Designing a minibinder against endoribonuclease YbeY

A tyrosine on one helix of the target, endoribonuclease YbeY, is the landmark of this site, with several stretches of a 69-residue minibinder gathered around it. All structures and outcomes described here are computed, and none comes from an experiment.

The target sequence is: MPSKNKLSLSVQYPDPRLKDSVPRPQLRRWVQAALLAPAELTIRFVDAEEGRSLNRDYRGKDYATNVLTFAYSEDQEEEDNGVTQADIILCTDVLEREAKEQNKTVVEHAAHLVVHGVLHAQGYDHEDDDEAAEMENLEIEILQALGWPNPYAVS

The starting binder is: QKITSNKEPPSARDIYRIDDEELERKIREKLREKSSPKTYSEAEKEVEKEAMEEARKKKKNRTFTIYWK

Here is the predicted structure of the unmutated complex.
Amino acid sequence: MPSKNKLSLSVQYPDPRLKDSVPRPQLRRWVQAALLAPAELTIRFVDAEEGRSLNRDYRGKDYATNVLTFAYSEDQEEEDNGVTQADIILCTDVLEREAKEQNKTVVEHAAHLVVHGVLHAQGYDHEDDDEAAEMENLEIEILQALGWPNPYAVS
Amino acid sequence: QKITSNKEPPSARDIYRIDDEELERKIREKLREKSSPKTYSEAEKEVEKEAMEEARKKKKNRTFTIYWK
């Protein structure tokens, strides 16, 4: 049985709509299932105004998107270079809209986006079809281990 | 999908990092201060404000990668 990766998790709810349905202990469980290395992560639930502002300021896109992951490079020679550091921003308005469009509960959709963001934090991407398939397969495995269905199945 | 940036990251603006267990511990410490009685909500706001100020003092330009779905 593999040891759990050490996790320092900060969860912030400036938009509190999901605090009761997606509480900190549940988020910790989801994040832990997706870790391949020790991590220091922040998960922040924002409204559309803050989500739009972040997307505009950092990507030049003037609309809110569902999840933004800021993965930080090592600048500190003295720390363990194997520790993932990231901020994962989820926009509650977009989450709710997409869940409805995809006939999912908000909790199910949030689980997928959190796992997605944690994988990005660890360097997974989907720049081409092979990378996309690899990342999606891993998302499916993690989510199914957590008890969620394949998020890429036909609705 | 990603882009790489080397500028002030979000954590130096409005995002702070304090472990959930440390957050609770610091809130409890403030609630015990008899010279400054306060509610749980007031103590929480103070701790969060302090964490944000600390994050801003420590932040430098960093290389980071931005991913989106």
């Amino acid at each position: 049985m593999p040891s759990k990766n050490k996790l320092s998790l900060s969860v912030q709810y400036p938009d509190p709509r999901l605090k009761d349905s997606v509480p900190r202990p549940q988020l910790r469980r989801w994040v832990q299932a997706a870790l391949l290395a020790p991590a220091e992560l922040t998960i922040r639930f924002v409204d559309a105004e803050e989500g739009r502002s972040l997307n505009r300021d950092y990507r030049g896109k003037d609309y809110a998107t569902n999840v933004l992951t800021f993965a930080y490079s090592e600048d500190q020679e003295e720390e363990d270079n194997g520790v993932t550091q990231a901020d994962i921003i989820l926009c509650t308005d977009v989450l709710e809209r997409e869940a409805k469009e995809q006939n999912k509960t908000v909790v199910e959709h949030a689980a997928h986006l959190v796992v997605h963001g944690v994988l990005h934090a660890q360097g997974y991407d989907h720049e081409d079809d092979d990378e996309a398939a690899e990342m999606e397969n891993l998302e499916i495995e993690i989510l199914q281990a957590l008890g969620w269905p394949n998020p890429y199945a036909v609705s | 999908q990603k882009i790489t940036s080397n500028k002030e990251p979000p954590s130096a603006r409005d995002i702070y990092r304090i472990d959930d267990e440390e957050l609770e511990r610091k809130i409890r410490e403030k609630l015990r201060e008899k010279s400054s009685p306060k509610t749980y909500s007031e103590a929480e706001k103070e701790v969060e404000k302090e964490a944000m100020e600390e994050a801003r003092k420590k932040k430098k330009n960093r290389t980071f990668t931005i991913y989106w779905k």

That tyrosine is the target's Tyr58. Nearby, the binder's second strand pairs with the target backbone at Thr69, Ala71 and Ser73. Every substitution below is in the binder, and each mutant is compared with the baseline, the best design so far, which is initially the starting binder.

Y16S with I66L gives a predicted loss. In the baseline, binder Tyr16 rests against target Gln12 and makes a backbone hydrogen bond to it, while Ile66, on the binder's second strand, lies against target Tyr58, Arg59 and Phe70. The mutant cannot be placed reliably, and this pair alone cannot show which substitution is responsible.

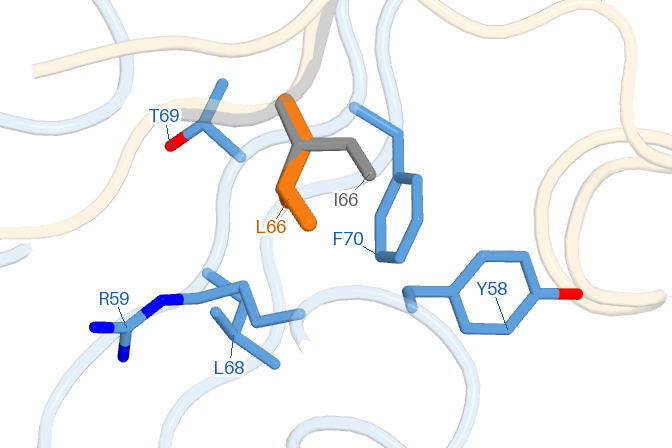
I66L is shown with the old side chain in gray, the new one in orange, and target Tyr58, Arg59, Leu68, Thr69 and Phe70 in blue. Here and below, any dashes link polar atoms that lie close in one sampled model; only those that persist from model to model count as bonds in the text.

Y16Q with I66Y ranks far lower. Glutamine removes the aromatic ring beside target Gln12, while tyrosine puts a bulky ring where isoleucine meets target Tyr58 and Phe70. Either could disturb the fit, but the modelled complex is too uncertain to tell.

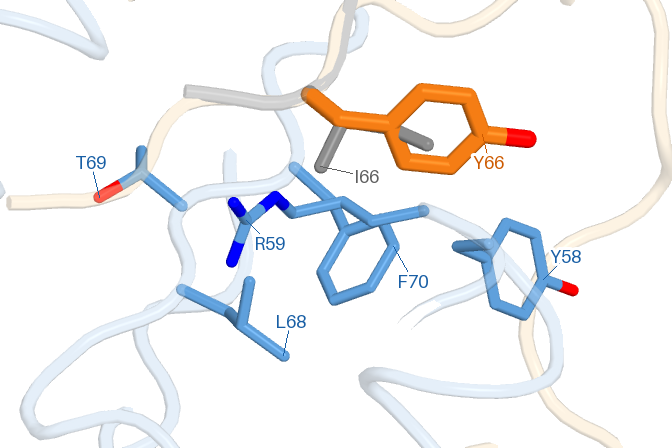
I66Y is shown with target Tyr58, Arg59 and Phe70.

I66L alone leaves the ranking about the same and is not kept. Leucine retains isoleucine's neighbours and also reaches target Leu68, while binder Ile3 loses contact with target Arg59. Since leucine is tolerated, the first mutant's loss probably traces to Y16S.

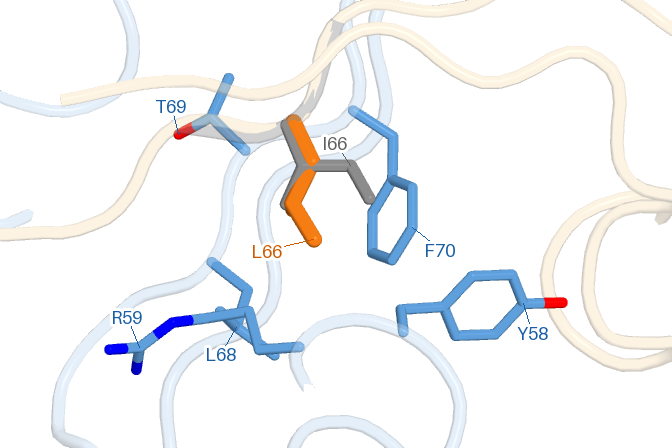
I66L appears among target Tyr58, Arg59, Leu68 and Phe70.

I18L with N61Y brings no clear predicted change. Binder loop position 18 hydrogen-bonds to target Ser10 through its backbone, which leucine does equally well. Position 61, in another binder loop, only grazes the target, at Asp75 before and Gln76 after.

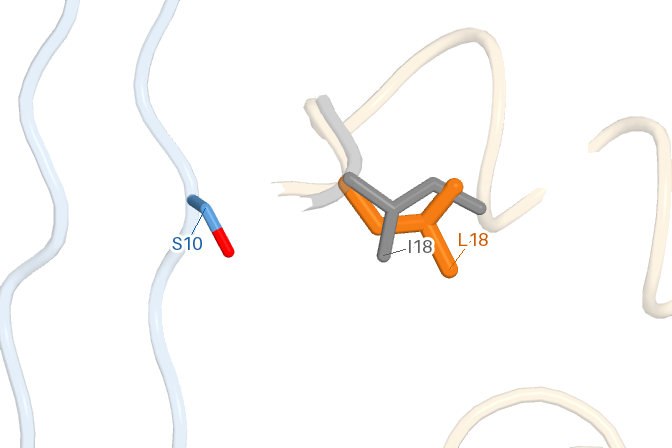
I18L is shown beside target Ser10.

R13Y with D20F ranks level with the baseline. The binder gives up the salt bridges from Arg13 to target Asp57 and from Asp20 to target Arg24. Its new Phe20 still leans on that arginine and keeps the backbone hydrogen bond with target Leu9, so the charge pairs may be dispensable, or their loss offset.

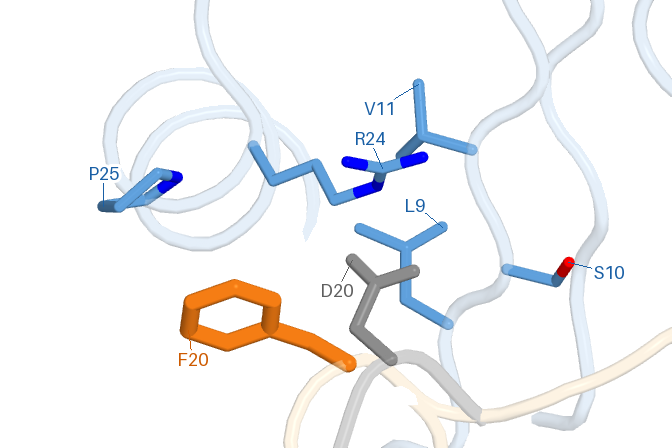
D20F is shown with target Leu9, Arg24 and Pro25.

P10M, in the binder's first helix, is expected neither to help nor to hurt. Proline sits against target Tyr58 and Phe70. Methionine touches target Phe70 and Asp87 and makes a backbone hydrogen bond to Tyr58, apparently an even trade.

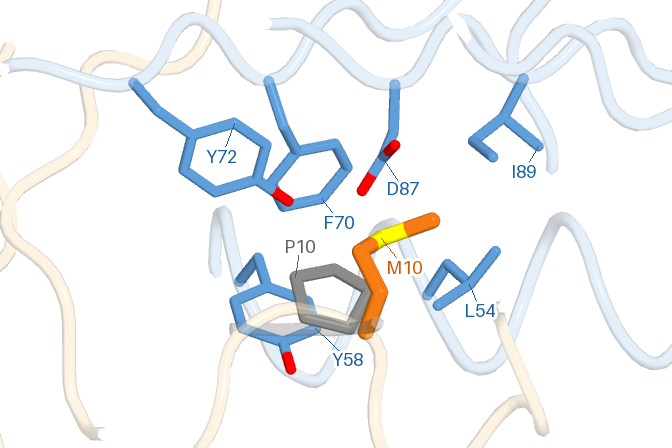
P10M appears near target Tyr58, Phe70 and Asp87.

With Q1G and I66L, the modelled interaction is essentially unchanged. The binder's first residue loses its backbone hydrogen bond to target Asp125, but binder Lys2 forms a salt bridge there, perhaps compensating. Binder Leu66 again reaches target Leu68 as binder Ile3 leaves target Arg59.

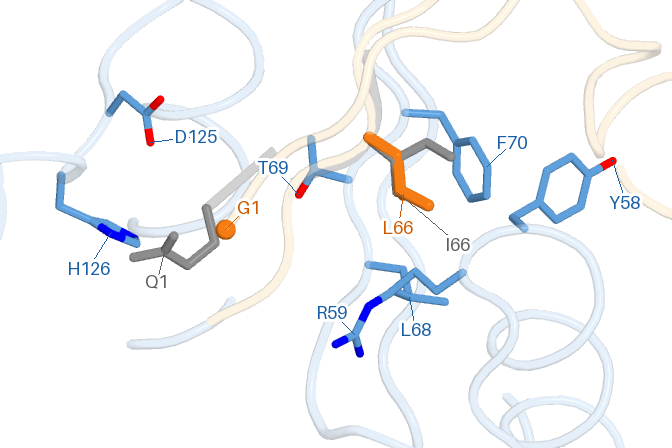
I66L and Q1G are shown with target Tyr58, Leu68, Phe70, Asp125 and His126.

E44D with T63S is expected to reduce affinity. In the baseline, Glu44 on the binder's third helix only brushes target Lys19, while binder Thr63 makes backbone hydrogen bonds with target Ser73. Threonine favors strands more than serine does, so the pairing may suffer, but there is no dependable mutant structure and neither substitution is tested alone.

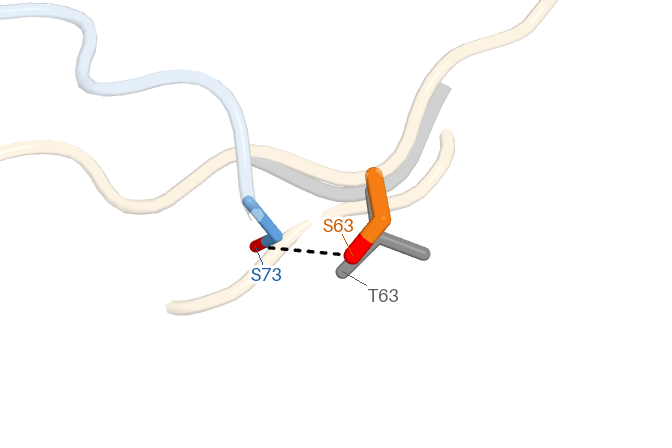
T63S is shown beside target Ser73.

E8L with L23H makes little difference to the ranking. Binder loop position 8 keeps its backbone hydrogen bond to target Tyr58, and position 23, in the second helix, stays at the fringe of target Arg24. Elsewhere, binder Arg13 and Ile15 gain contacts with target Tyr58 and Ile89, while binder Asp20 loses its packing against target Arg24.

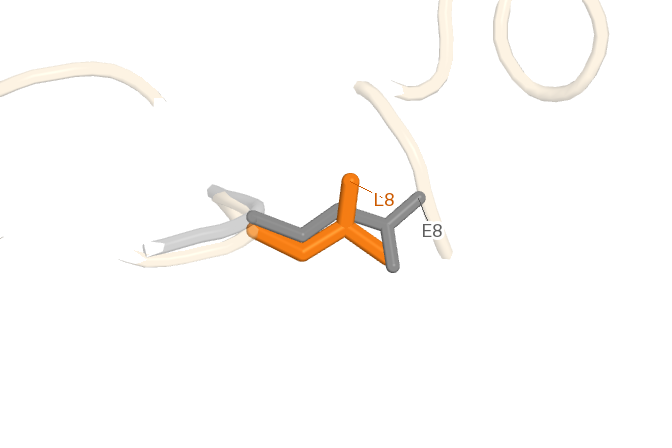
E8L is shown with no target residue close enough to draw.

S11R with I18H produces a large predicted loss. Binder Ser11 lies just within reach of target Asp87, and binder Ile18 bonds to target Ser10 through its backbone. A long arginine might crowd the interface, or polar histidine might unsettle a loop that accepts leucine, but no trustworthy pose is available to decide.

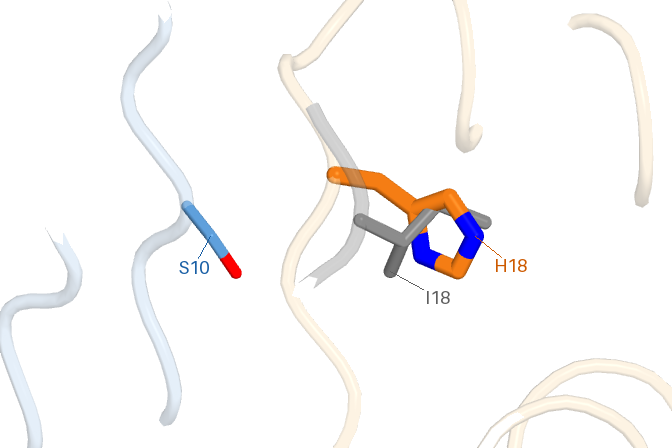
I18H is shown near target Ser10, with the mutant laid onto the baseline's pose.

I66H with W68A weakens the modelled interaction. Both original side chains lie against target Arg59, and the isoleucine also meets target Tyr58 and Phe70. The mutant's placement is uncertain, but a more polar residue and a much smaller one plausibly strip hydrophobic cover from this patch. The starting binder remains the baseline.

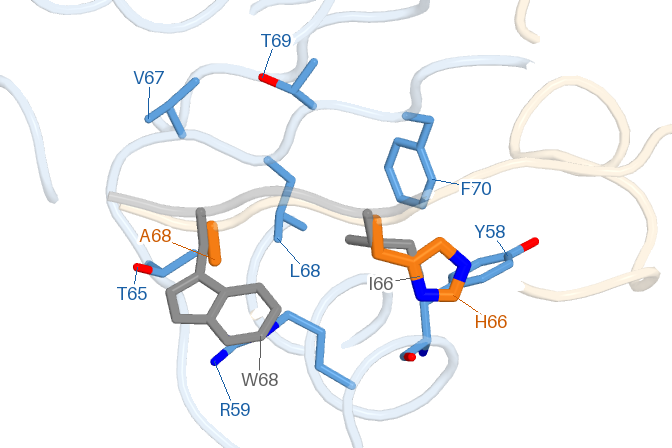
I66H and W68A appear with target Tyr58, Arg59, Leu68 and Phe70.

D20M with I66L ranks higher, and both substitutions enter the baseline. At the start of the binder's second helix, Met20 gives up the salt bridge to target Arg24 but nestles against target Leu9, Arg24 and Arg28, keeping the backbone hydrogen bond with Leu9. Binder Leu66 adds its contact with target Leu68.

Because I66L alone is neutral, methionine probably supplies the gain, possibly in concert with leucine. Arginine has a hydrocarbon stem beneath its charged tip, and flexible methionine may follow such stems better than the rigid phenylalanine tried earlier alongside R13Y.

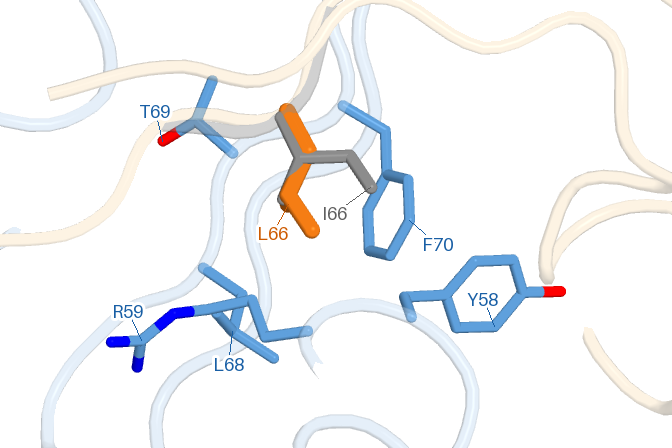
I66L is shown with target Tyr58, Arg59, Leu68 and Phe70.

K69R has no appreciable predicted effect and is dropped. At the binder's C-terminus, arginine lies against target Leu113 and His116 just as lysine does, as suits two long, positive side chains. Binder Lys2 loses its salt bridge to target Glu127 at no evident cost.

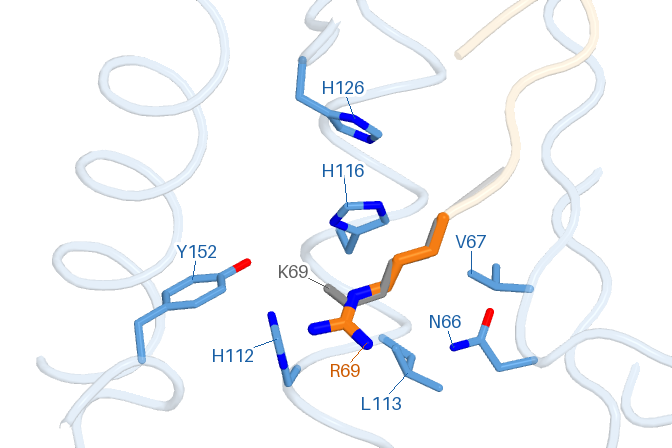
K69R appears beside target Leu113 and His116.

E21D is expected to enhance affinity and joins the baseline. Glu21, in the binder's second helix, has no lasting contact with the target, whereas Asp21 forms a salt bridge with target Arg28. The charge is the same, so the benefit likely comes from geometry, with the shorter side chain holding its carboxylate where the arginine can meet it.

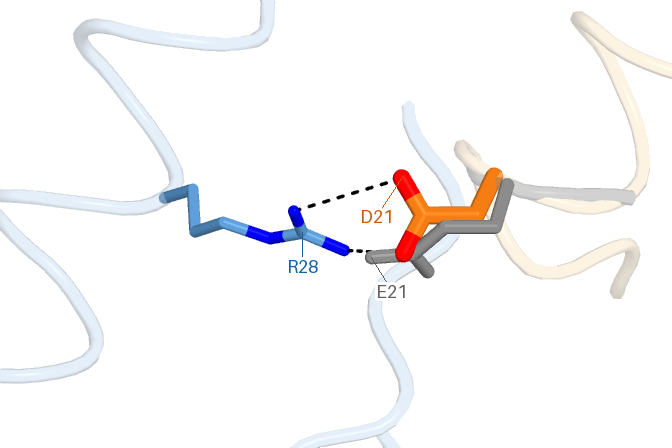
E21D is shown beside target Arg28.

With E8L and Y16S, the modelled interaction gets much weaker. The original residues make backbone hydrogen bonds to target Tyr58 and Gln12, respectively, and the mutant has no reliable placement. E8L is tolerated in an earlier pair, whereas both mutants carrying Y16S rank lower, which points to the loss of the tyrosine's packing against target Gln12.

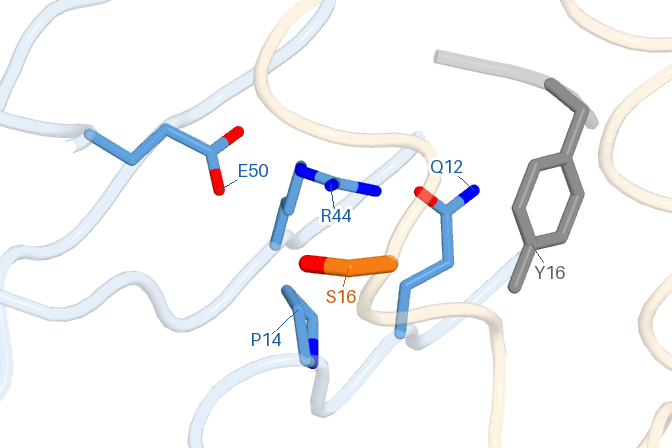
Y16S is shown with target Gln12, Pro14, Arg44 and Glu50, with the mutant laid onto the baseline's pose.

I27V with K60R ranks about the same and is not carried forward. Binder position 27 has no steady partner on the target either way. Binder Arg60 gains a salt bridge to target Glu78, and binder Thr63 settles against target Ser73. A charge pair made from a loop may barely repay the water and freedom of motion it gives up.

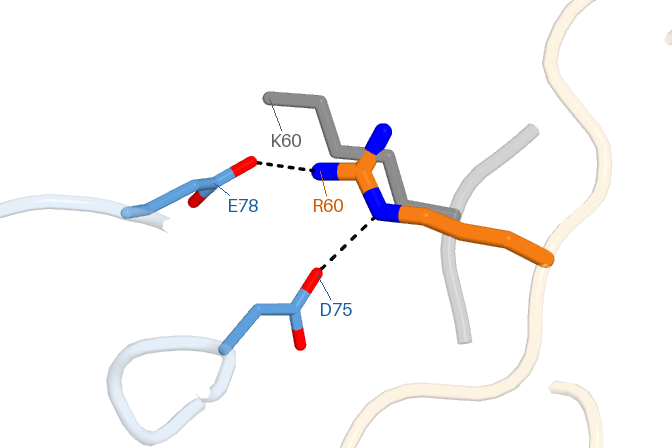
K60R appears near target Asp75 and Glu78.

S5L with K69N gives a predicted gain and becomes the baseline. On the binder's first strand, Leu5 lies against target Tyr58, where serine makes no stable contact. Binder Asn69 leaves target Leu113, stays against target His116, and hydrogen-bonds to both that histidine and target Asn66.

Elsewhere, binder Ile15 reaches target Ile89, while binder Arg17, Arg62 and Thr63 lose interactions with target Glu40, Gln85 and Ser73, respectively. Covering the aromatic ring and satisfying polar groups could both help, and the two effects cannot be separated.

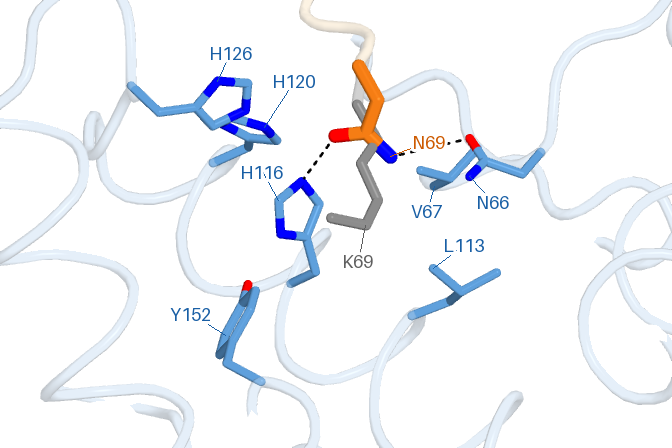
K69N is shown with target Asn66, Leu113 and His116.

L66Y is expected to hurt badly and is discarded. Tyrosine retains leucine's contacts with target Tyr58, Arg59, Leu68 and Phe70 and adds a hydrogen bond to target Asn55, while binder Asp14 and Arg62 regain hydrogen bonds. These contacts do not explain the loss. The ring may be too bulky or polar here, which would fit the earlier mutants containing I66Y and I66H.

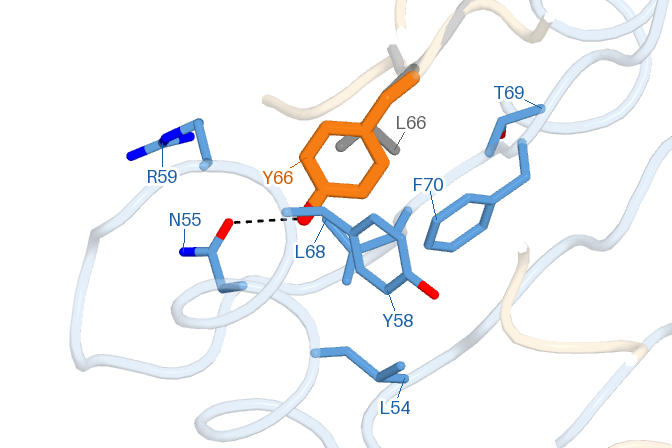
L66Y appears among target Asn55, Tyr58, Arg59, Leu68 and Phe70.

The best design carries S5L, D20M, E21D, I66L and K69N. It ranks far above the starting binder, and its interface is predicted with confidence.

Its sequence is: QKITLNKEPPSARDIYRIDMDELERKIREKLREKSSPKTYSEAEKEVEKEAMEEARKKKKNRTFTLYWN

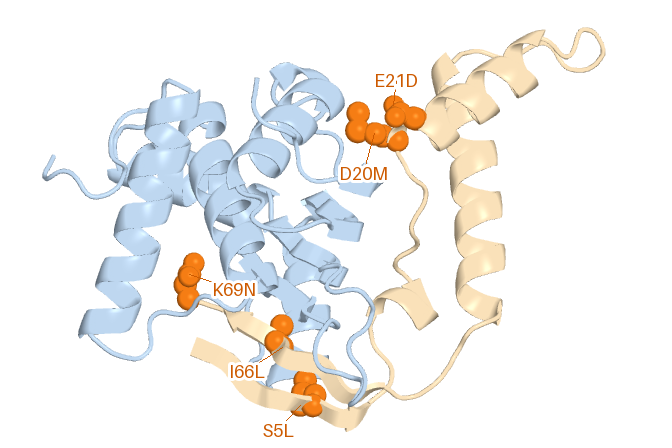
The whole final complex is shown with the target in pale blue, the binder in pale orange, and side chains that differ from the start as orange spheres.

The predictions favor a binder that pairs a strand with target Thr69 and Ala71 and covers the patch around target Tyr58 and Phe70 with hydrophobic side chains, here Leu5, Pro10, Phe64 and Leu66. Binder position 66 suits leucine or isoleucine, and position 16 appears to need its tyrosine against target Gln12. Near target Arg24 and Arg28, the preference is for flexible methionine at binder position 20 and a short acid at 21. Asparagine at 69 fits target Asn66 and His116, though its predicted benefit is seen only together with S5L.

The predictions argue most directly against tyrosine at binder position 66, and less directly against serine or glutamine at 16. They also disfavor the pairs S11R with I18H, E44D with T63S, and I66H with W68A.